Fitting an antibody to a dioxygenase surface

This site on a 2,4'-dihydroxyacetophenone dioxygenase family protein from Bacillaceae mixes oily side chains, acidic groups and exposed loop backbone. Covering the oily parts can favor binding, but burying a polar group without a partner costs energy. The binder facing this problem is an antibody Fv.

Target sequence: MTTKAGQVLDANYVADESIPWVPFFNTEVKFHKINMVTGEVVVTLKAKPGIQLPIHVHHGTVILYTISGQWGYLEHDWVAKANDVVYEPAASLHTFYTPADCEEDTLAFNIIQGALEFKDENGNTFLILNSAGALQMYKDHCEKLGIENPVDITKF

Starting binder: VH: EVQLVESGGGLVQPGGSLRLSCAASGFNFRYYTMNWVRQAPGKGLEWVSYILPLRGIAYYADSVKGRFTISRDNAKNSLYLQMNSLRAEDTAVYYCARRSLFTSFLSLGKGLPYWGQGTLVTVSS VL: DIVMTQSPLSLPVTPGEPASISCRSSQSLLLFNGKSSLDWYLQKPGQSPQLLIYLASNRYSGVPDRFSGSGSGTDFTLKISRVEAEDVGVYYCMQNQRYPTFGQGTRLEIK

This is the structural model for those sequences.
Amino acid sequence: MTTKAGQVLDANYVADESIPWVPFFNTEVKFHKINMVTGEVVVTLKAKPGIQLPIHVHHGTVILYTISGQWGYLEHDWVAKANDVVYEPAASLHTFYTPADCEEDTLAFNIIQGALEFKDENGNTFLILNSAGALQMYKDHCEKLGIENPVDITKF
Amino acid sequence: EVQLVESGGGLVQPGGSLRLSCAASGFNFRYYTMNWVRQAPGKGLEWVSYILPLRGIAYYADSVKGRFTISRDNAKNSLYLQMNSLRAEDTAVYYCARRSLFTSFLSLGKGLPYWGQGTLVTVSS
Amino acid sequence: DIVMTQSPLSLPVTPGEPASISCRSSQSLLLFNGKSSLDWYLQKPGQSPQLLIYLASNRYSGVPDRFSGSGSGTDFTLKISRVEAEDVGVYYCMQNQRYPTFGQGTRLEIK
Repeated sequence: MTTKAGQVLDANYVADESIPWVPFFNTEVKFHKINMVTGEVVVTLKAKPGIQLPIHVHHGTVILYTISGQWGYLEHDWVAKANDVVYEPAASLHTFYTPADCEEDTLAFNIIQGALEFKDENGNTFLILNSAGALQMYKDHCEKLGIENPVDITKF
Repeated sequence: EVQLVESGGGLVQPGGSLRLSCAASGFNFRYYTMNWVRQAPGKGLEWVSYILPLRGIAYYADSVKGRFTISRDNAKNSLYLQMNSLRAEDTAVYYCARRSLFTSFLSLGKGLPYWGQGTLVTVSS
Repeated sequence: DIVMTQSPLSLPVTPGEPASISCRSSQSLLLFNGKSSLDWYLQKPGQSPQLLIYLASNRYSGVPDRFSGSGSGTDFTLKISRVEAEDVGVYYCMQNQRYPTFGQGTRLEIK
């Protein structure tokens, strides 16, 4: 029994198998947590070799840890591999890709602060994805899968 | 209007070199993956190479690795194929083709909707 | 490499009759979004290839609705409901999961 004085913010555990993969362009994402107060999204990206996401701008900090595979941005010379960390301050245009000669799927863990703004080849915005949009993607996909009691990924 | 125009084909001896060019217009060239696809006389289509947008990471068919180099000059809207150590089996019409990209959630995939008219390379003694 | 196998390799057809071309891949072409990364191209005599169908079943802009694609995963079919004289040429399926590979081509001819 919790007291009326309130609930203490504490560690919140999410089992991996309790969260479905959600399609995202030609990749999949797993939303571990979405903080609706700050807009922070904790998410893992899974991508096959030889893919590319649309050009986008990060409107806040992104911290990426590479679990497996390889990925990069076409705008940069480096290729991230397992155990590499990428720290992204806001406001750069980036085009995510996975090398076609990579032998395994890429898994990259992300902590995303702020929205992602996706642009077409002419610089026109066609999608702004924030924490509310991410939550809606999760809910819609859980409903499509027939999950009756989806994990509340907004609980802290 | 999207246009792709190949040039630089011709007759070359085995072991020789040749450089193909593809002039692109009507789209923002730097943001597109570009392909070379070839067709030997009387034969089917064979992919040769593609180069990713911007800084241009390149990939090659096994049959041409180490001999061919794809490159791009985004300032000139131009795609290139440097072909070295040419062999008789490299005789073909070479096409420049643009991949579809940068669409909504429902992309055209990696299809090739735009092709040039091709340039003939003949490798013969 | 993913091997693409077309059948038949030669297809004589009477005008007005339907035609069907099969394409099989050595590996699944399913994408995470449930679509399959399979295109169909037509190369008319003396011309460059032209895109007909993308993502297995979507007609490219300007392609007549007598052309349709179906299938998923490894087995795909291109159908022409009523062949016209202008449909003569060589049809290719292509996959591009990592690197493009083409089928051998199917030559459609009017008999």

All structures and outcomes here are computed, not measured. Binder residues carry HC or LC, for heavy or light chain, and are numbered sequentially along each chain; unprefixed residues belong to the target. Each candidate is compared with the parent sequence, the best design so far.

HC Tyr32, in CDR-H1, hydrogen-bonds to Glu121 and rests against it. True or false: HC Y32W strengthens predicted binding.

Result: False; modelled binding gets weaker. Tryptophan touches Glu121 without the hydrogen bond, and HC Asn28 and HC Tyr31 lose contacts. Despite gains in CDR-H3, the larger ring probably crowds this edge.

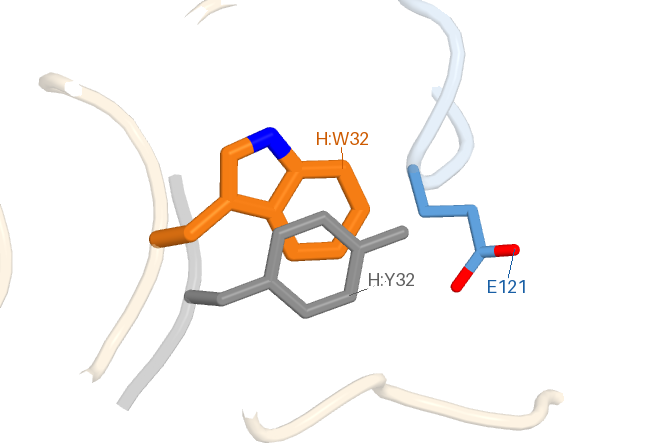
HC Y32W beside Glu121, with the old side chain gray, the new one orange and target residues blue. Dashes in these pictures mark polar contacts in a single prediction; only those that persist from model to model count as bonds in the text.

HC Ile57, in CDR-H2, lies against Tyr97. What consequence does HC I57W have for predicted binding?

Result: It becomes much weaker. Tryptophan reaches Val79 as well, but HC Arg55 loses its hydrogen bond to the Leu74 backbone and HC Pro53 leaves Gln52. The bulk may displace the loop.

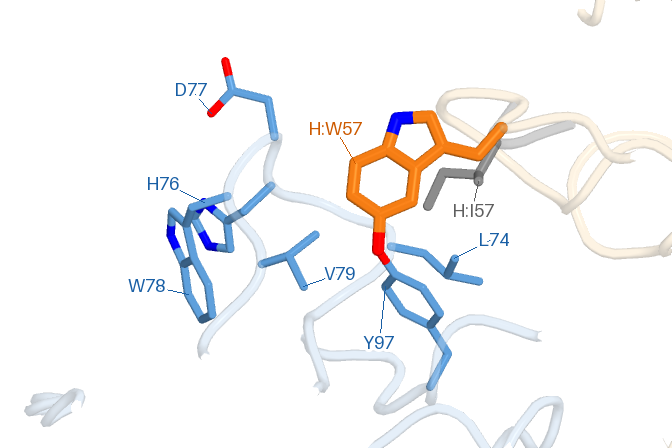
HC I57W near Val79 and Tyr97.

LC Arg98, in CDR-L3, touches Pro49 and Ala100 and hydrogen-bonds to the backbone of Ala100 and Cys102. Does LC R98V strengthen or weaken the modelled complex?

Result: It weakens it greatly. Valine retains only the Ala100 contact, the binder shifts, and HC Arg55 and LC Tyr99 lose hydrogen bonds. Arginine's long, polar side chain seems to anchor this region.

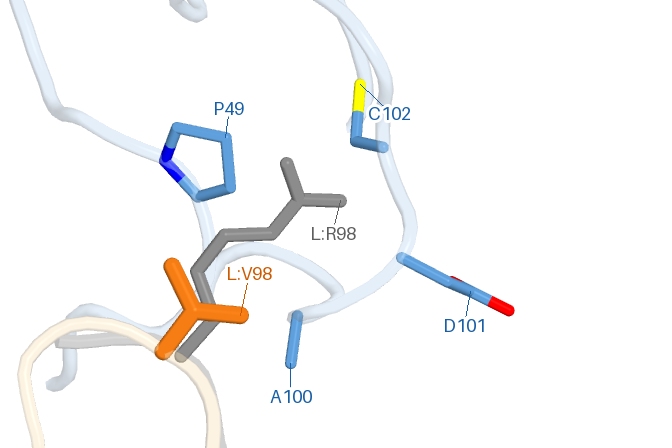
LC R98V with Pro49, Ala100 and Cys102.

HC Lys110, in CDR-H3, hydrogen-bonds to the Gly50 backbone. Could you tell me whether HC K110Y loosens or tightens the predicted grip?

Result: It tightens it in the model, and the substitution joins the parent sequence. Tyrosine lies against Asn26 and hydrogen-bonds to it, while HC Phe102 gains Phe25 and Leu53. A rigid ring with a polar tip may suit this spot better than flexible lysine.

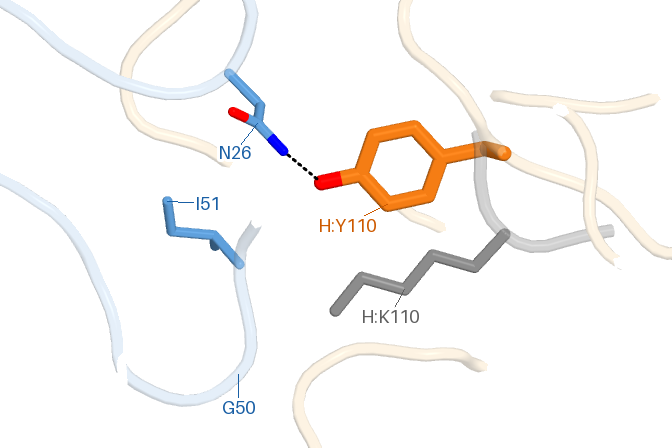
HC K110Y with Asn26, Gly50 and Ile51.

HC Phe105, also in CDR-H3, sits against Phe24 and Phe25. True or false: HC F105G strengthens predicted binding.

Result: True, modelled binding improves, and this substitution is also carried forward. Glycine only grazes Phe25, and HC Asn28 lets go of Glu121. However, HC Arg99 now hydrogen-bonds to Gln52, the HC Leu101 backbone bonds to Glu121, and HC Thr103 meets Phe126. Removing the ring plausibly lets the whole loop settle better.

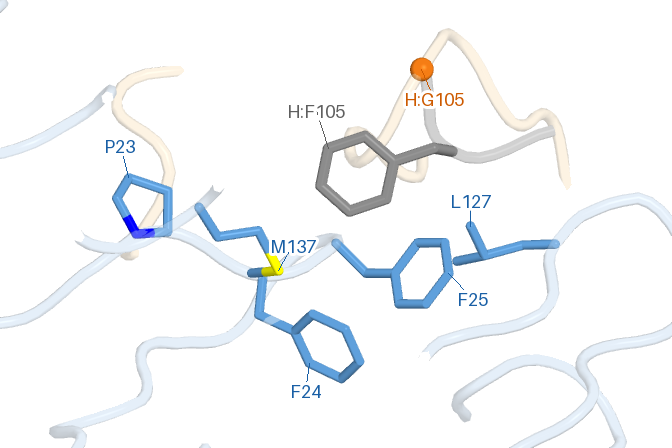
HC F105G near Phe24 and Phe25.

HC Pro53, in CDR-H2, touches Leu74. What does HC P53Y do to predicted binding?

Result: It becomes weaker. Tyrosine adds contact with Ile55 and Thr95 and hydrogen-bonds to Glu75 and Thr95, yet HC Leu54 leaves Leu74 and HC Arg55 loses its bond to Tyr97. Proline may hold a loop shape worth more than these additions.

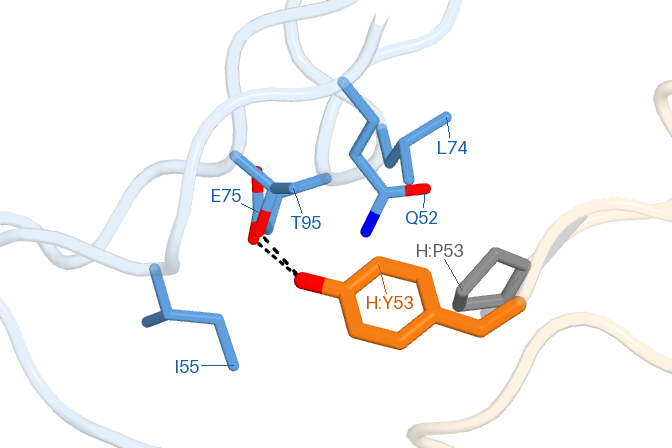
HC P53Y among Ile55, Leu74, Glu75 and Thr95.

In the current parent sequence, HC Tyr110 hydrogen-bonds to Asn26 and the Gln52 backbone. Does HC Y110F strengthen or weaken the modelled complex?

Result: It weakens it. Phenylalanine rests on Gln52 but cannot make those bonds, and new bonds to Glu121 elsewhere do not compensate. Since only the hydroxyl is removed, that group probably accounts for part of tyrosine's advantage.

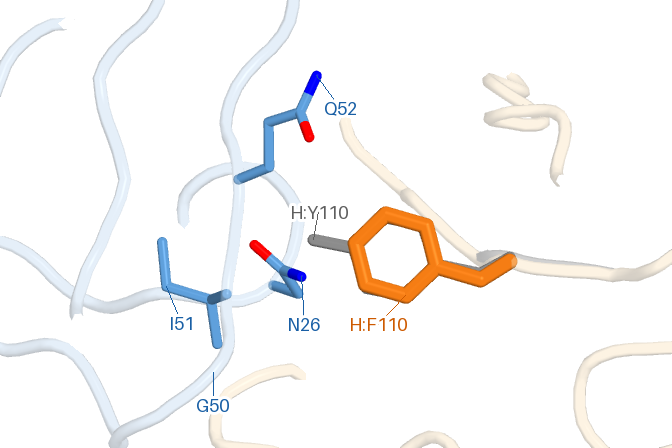
HC Y110F with Asn26 and Gln52.

HC Leu108, in CDR-H3, nestles among Phe25, Asn26, Leu53 and Pro54. Would you expect HC L108A to loosen or tighten the grip?

Result: The predicted grip loosens. Alanine makes no lasting target contact, although HC Phe102 picks up Leu53 and Pro54. A methyl group is probably too small to cover this largely hydrophobic patch.

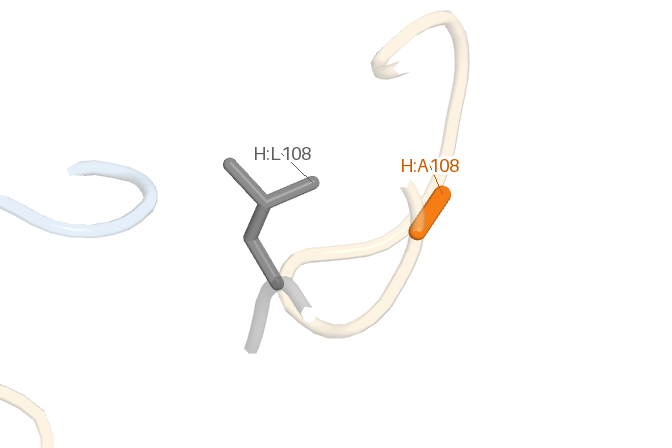
HC L108A, with the old binder laid onto the new pose and no target residue close enough to draw.

LC Arg98 still touches Pro49 and bonds to the backbone of Ala100 and Cys102. True or false: LC R98L strengthens predicted binding.

Result: False; modelled binding gets weaker. Leucine keeps only Pro49, and neighboring LC Tyr99 loses its backbone bonds to the target. As with valine, a hydrocarbon seems unable to replace arginine's hydrogen bonding.

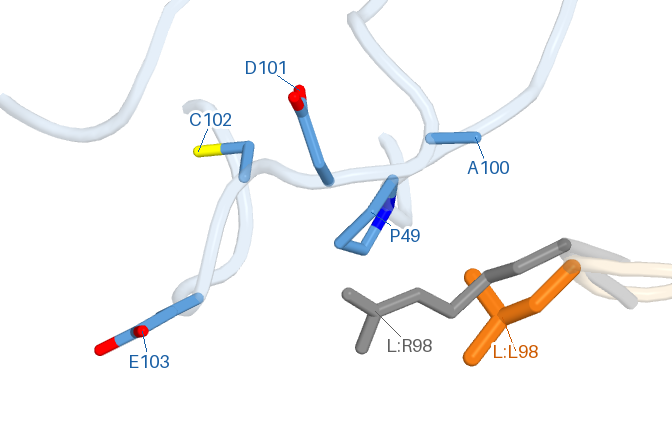
LC R98L with Pro49, Ala100 and Cys102.

HC Leu106, in CDR-H3, contacts Phe24 and Met137, and its backbone pairs with that of Phe25. What consequence does HC L106F have for predicted binding?

Result: Essentially none, so leucine stays. Phenylalanine preserves these interactions and also reaches Leu127 and Leu129. The patch apparently accepts either hydrophobe, though the contacts do not explain why the extra reach brings no gain.

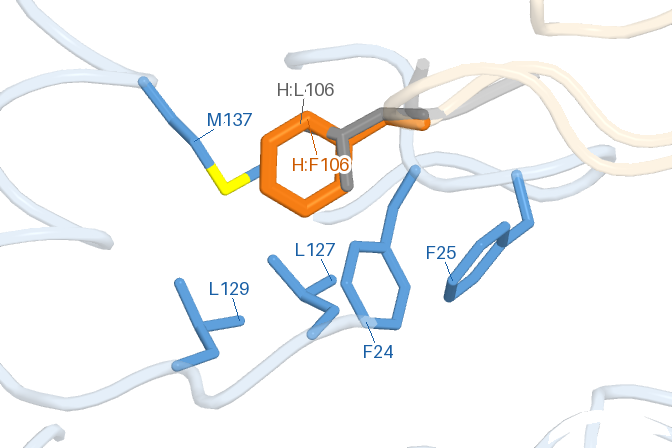
HC L106F among Phe24, Phe25, Leu127, Leu129 and Met137.

HC Arg55, in CDR-H2, lies along His76 and Asp77, hydrogen-bonding to the His76 backbone and to Tyr97. Does HC R55K strengthen or weaken the modelled complex?

Result: Neither, and arginine stays. Lysine keeps the His76 backbone bond and touches Leu74, while losing Asp77 and Tyr97. A long, positively charged hydrogen-bond donor may be enough here.

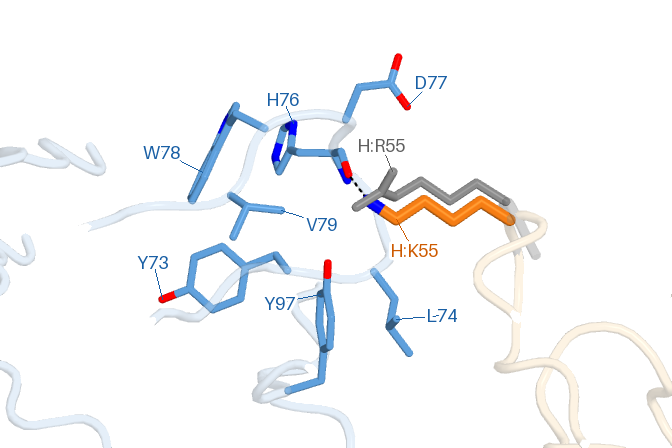
HC R55K with Leu74, His76, Asp77 and Tyr97.

HC Tyr59, in CDR-H2, hydrogen-bonds to the Ala100 backbone and touches Ala100 and Asp101. Could you tell me whether HC Y59H loosens or tightens the predicted grip?

Result: It loosens it sharply in the model. Histidine merely touches Ala100, LC Tyr99 loses its bond there, and LC Phe32 leaves Lys46 and Ala47. The shorter side chain probably cannot reach the backbone, unsettling the adjacent light chain.

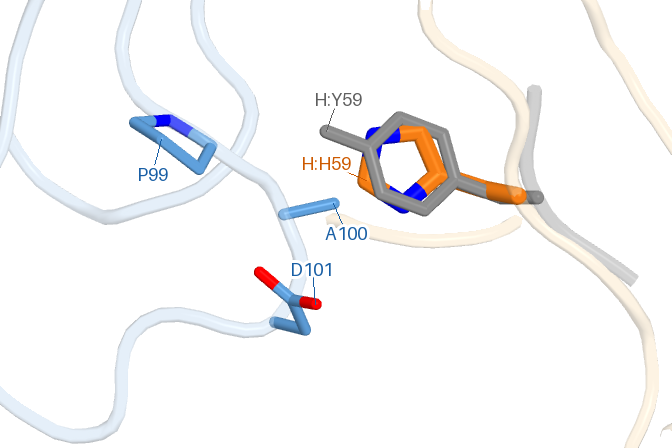
HC Y59H with Pro99, Ala100 and Asp101.

HC Tyr32 now rests on Glu121 and hydrogen-bonds to Asn122. True or false: HC Y32R strengthens predicted binding.

Result: False; modelled binding is essentially unchanged, and tyrosine stays. Arginine gives up Asn122 but forms a salt bridge with Glu121 and bonds to its backbone. The cost of stripping water from these charges may cancel the gain.

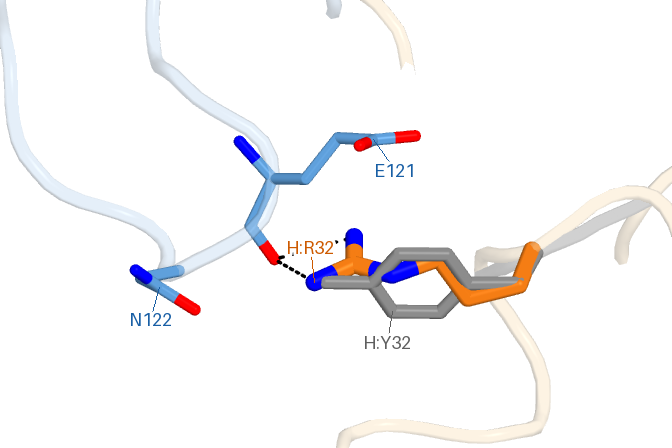
HC Y32R with Glu121 and Asn122.

With HC Tyr32 still contacting Glu121 and Asn122, what does HC Y32H do to predicted binding?

Result: Very little, and the parent sequence stands. Histidine touches Glu121 without a hydrogen bond, so that interaction seems dispensable here. Tryptophan's penalty may therefore reflect its shape, although it arises in an earlier parent sequence.

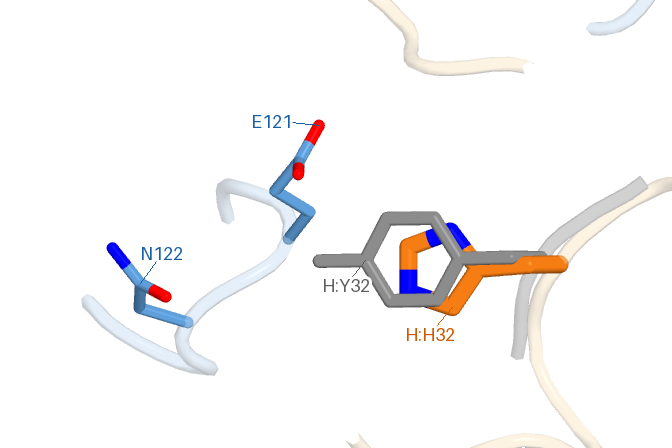
HC Y32H with Glu121 and Asn122.

HC Arg99, in CDR-H3, hydrogen-bonds to Gln52. Does HC R99N strengthen or weaken the modelled complex?

Result: It weakens it. Asparagine finds no stable target contact, and the HC Leu101 bond to Glu121 and the HC Leu106 contact with Phe24 disappear. It is polar but probably too short to secure the loop.

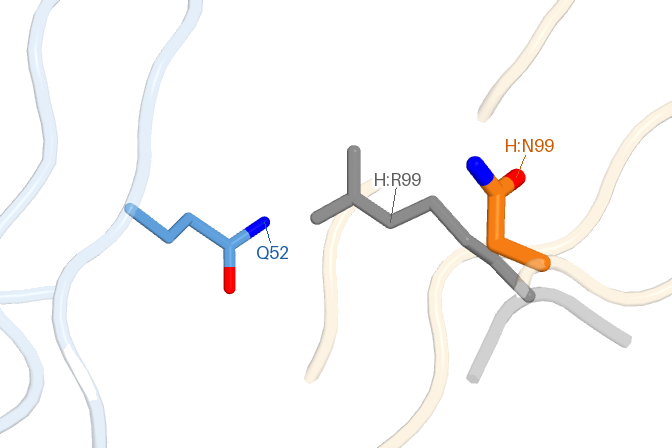
HC R99N near Gln52.

LC Asn33, in CDR-L1, touches Phe25 and hydrogen-bonds to its backbone. Would you expect LC N33W to loosen or tighten the grip?

Result: The predicted grip loosens. Tryptophan trades Phe25 for Pro23 and Asn26, while HC Leu106 and HC Leu108 lose hydrophobic contacts. The large ring may push CDR-H3 aside, outweighing a new salt bridge between LC Arg98 and Glu103.

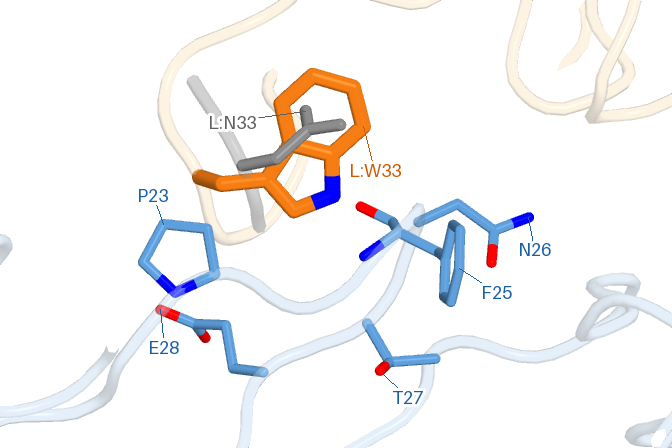
LC N33W with Pro23, Phe25 and Asn26.

HC Arg55 still bonds to the His76 backbone and Tyr97. True or false: HC R55I strengthens predicted binding.

Result: False; modelled binding gets much weaker. Isoleucine touches His76 and Asp77 without hydrogen bonding, and several CDR-H3 contacts vanish too. Given that lysine is tolerated, the likely loss is the backbone bond, the positive charge near Asp77, or both.

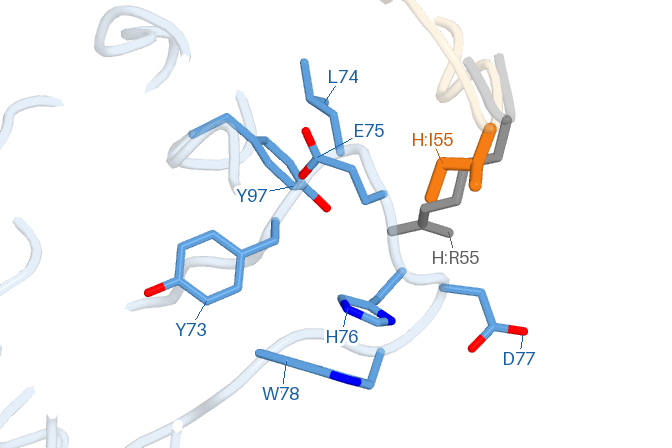
HC R55I with His76, Asp77 and Tyr97.

The best design is HC K110Y + HC F105G. It has a confidently modelled interface and is predicted to bind far better than the starting antibody.

Final binder: VH: EVQLVESGGGLVQPGGSLRLSCAASGFNFRYYTMNWVRQAPGKGLEWVSYILPLRGIAYYADSVKGRFTISRDNAKNSLYLQMNSLRAEDTAVYYCARRSLFTSGLSLGYGLPYWGQGTLVTVSS VL: DIVMTQSPLSLPVTPGEPASISCRSSQSLLLFNGKSSLDWYLQKPGQSPQLLIYLASNRYSGVPDRFSGSGSGTDFTLKISRVEAEDVGVYYCMQNQRYPTFGQGTRLEIK

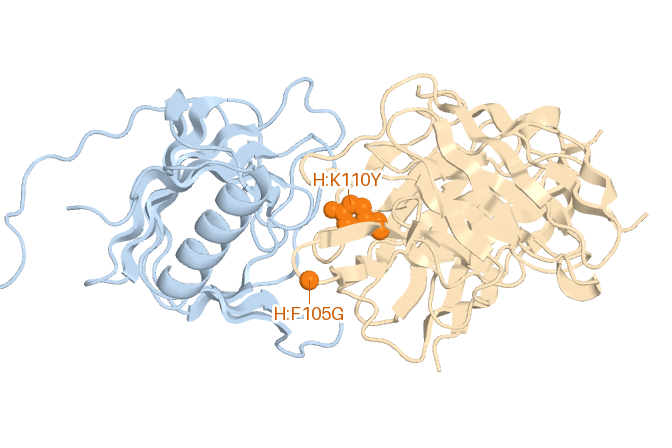
The final complex, with the target pale blue, the binder pale orange and the substituted positions shown as orange spheres.

Above all, the predictions favor side chains that can reach the target's loops and hydrogen-bond to them. That means arginine at LC 98 and tyrosine at HC 59 for the backbone around Ala100, arginine or lysine at HC 55 for His76, and compact asparagine at LC 33 for Phe25. Around Asn26 and Gln52, they favor tyrosine at HC 110 and arginine at HC 99.

For the hydrophobic surface spanning Phe24, Phe25, Leu53 and Met137, the models favor leucine at HC 108 and leucine or phenylalanine at HC 106, with glycine at HC 105 apparently letting the loop settle. HC 32 accepts tyrosine, arginine or histidine. They disfavor shortening the polar anchors or making them hydrocarbon, placing tryptophan at HC 32, HC 57 or LC 33, and replacing HC Pro53 with tyrosine. On this target, extra contacts from one residue often come at the expense of its neighbors.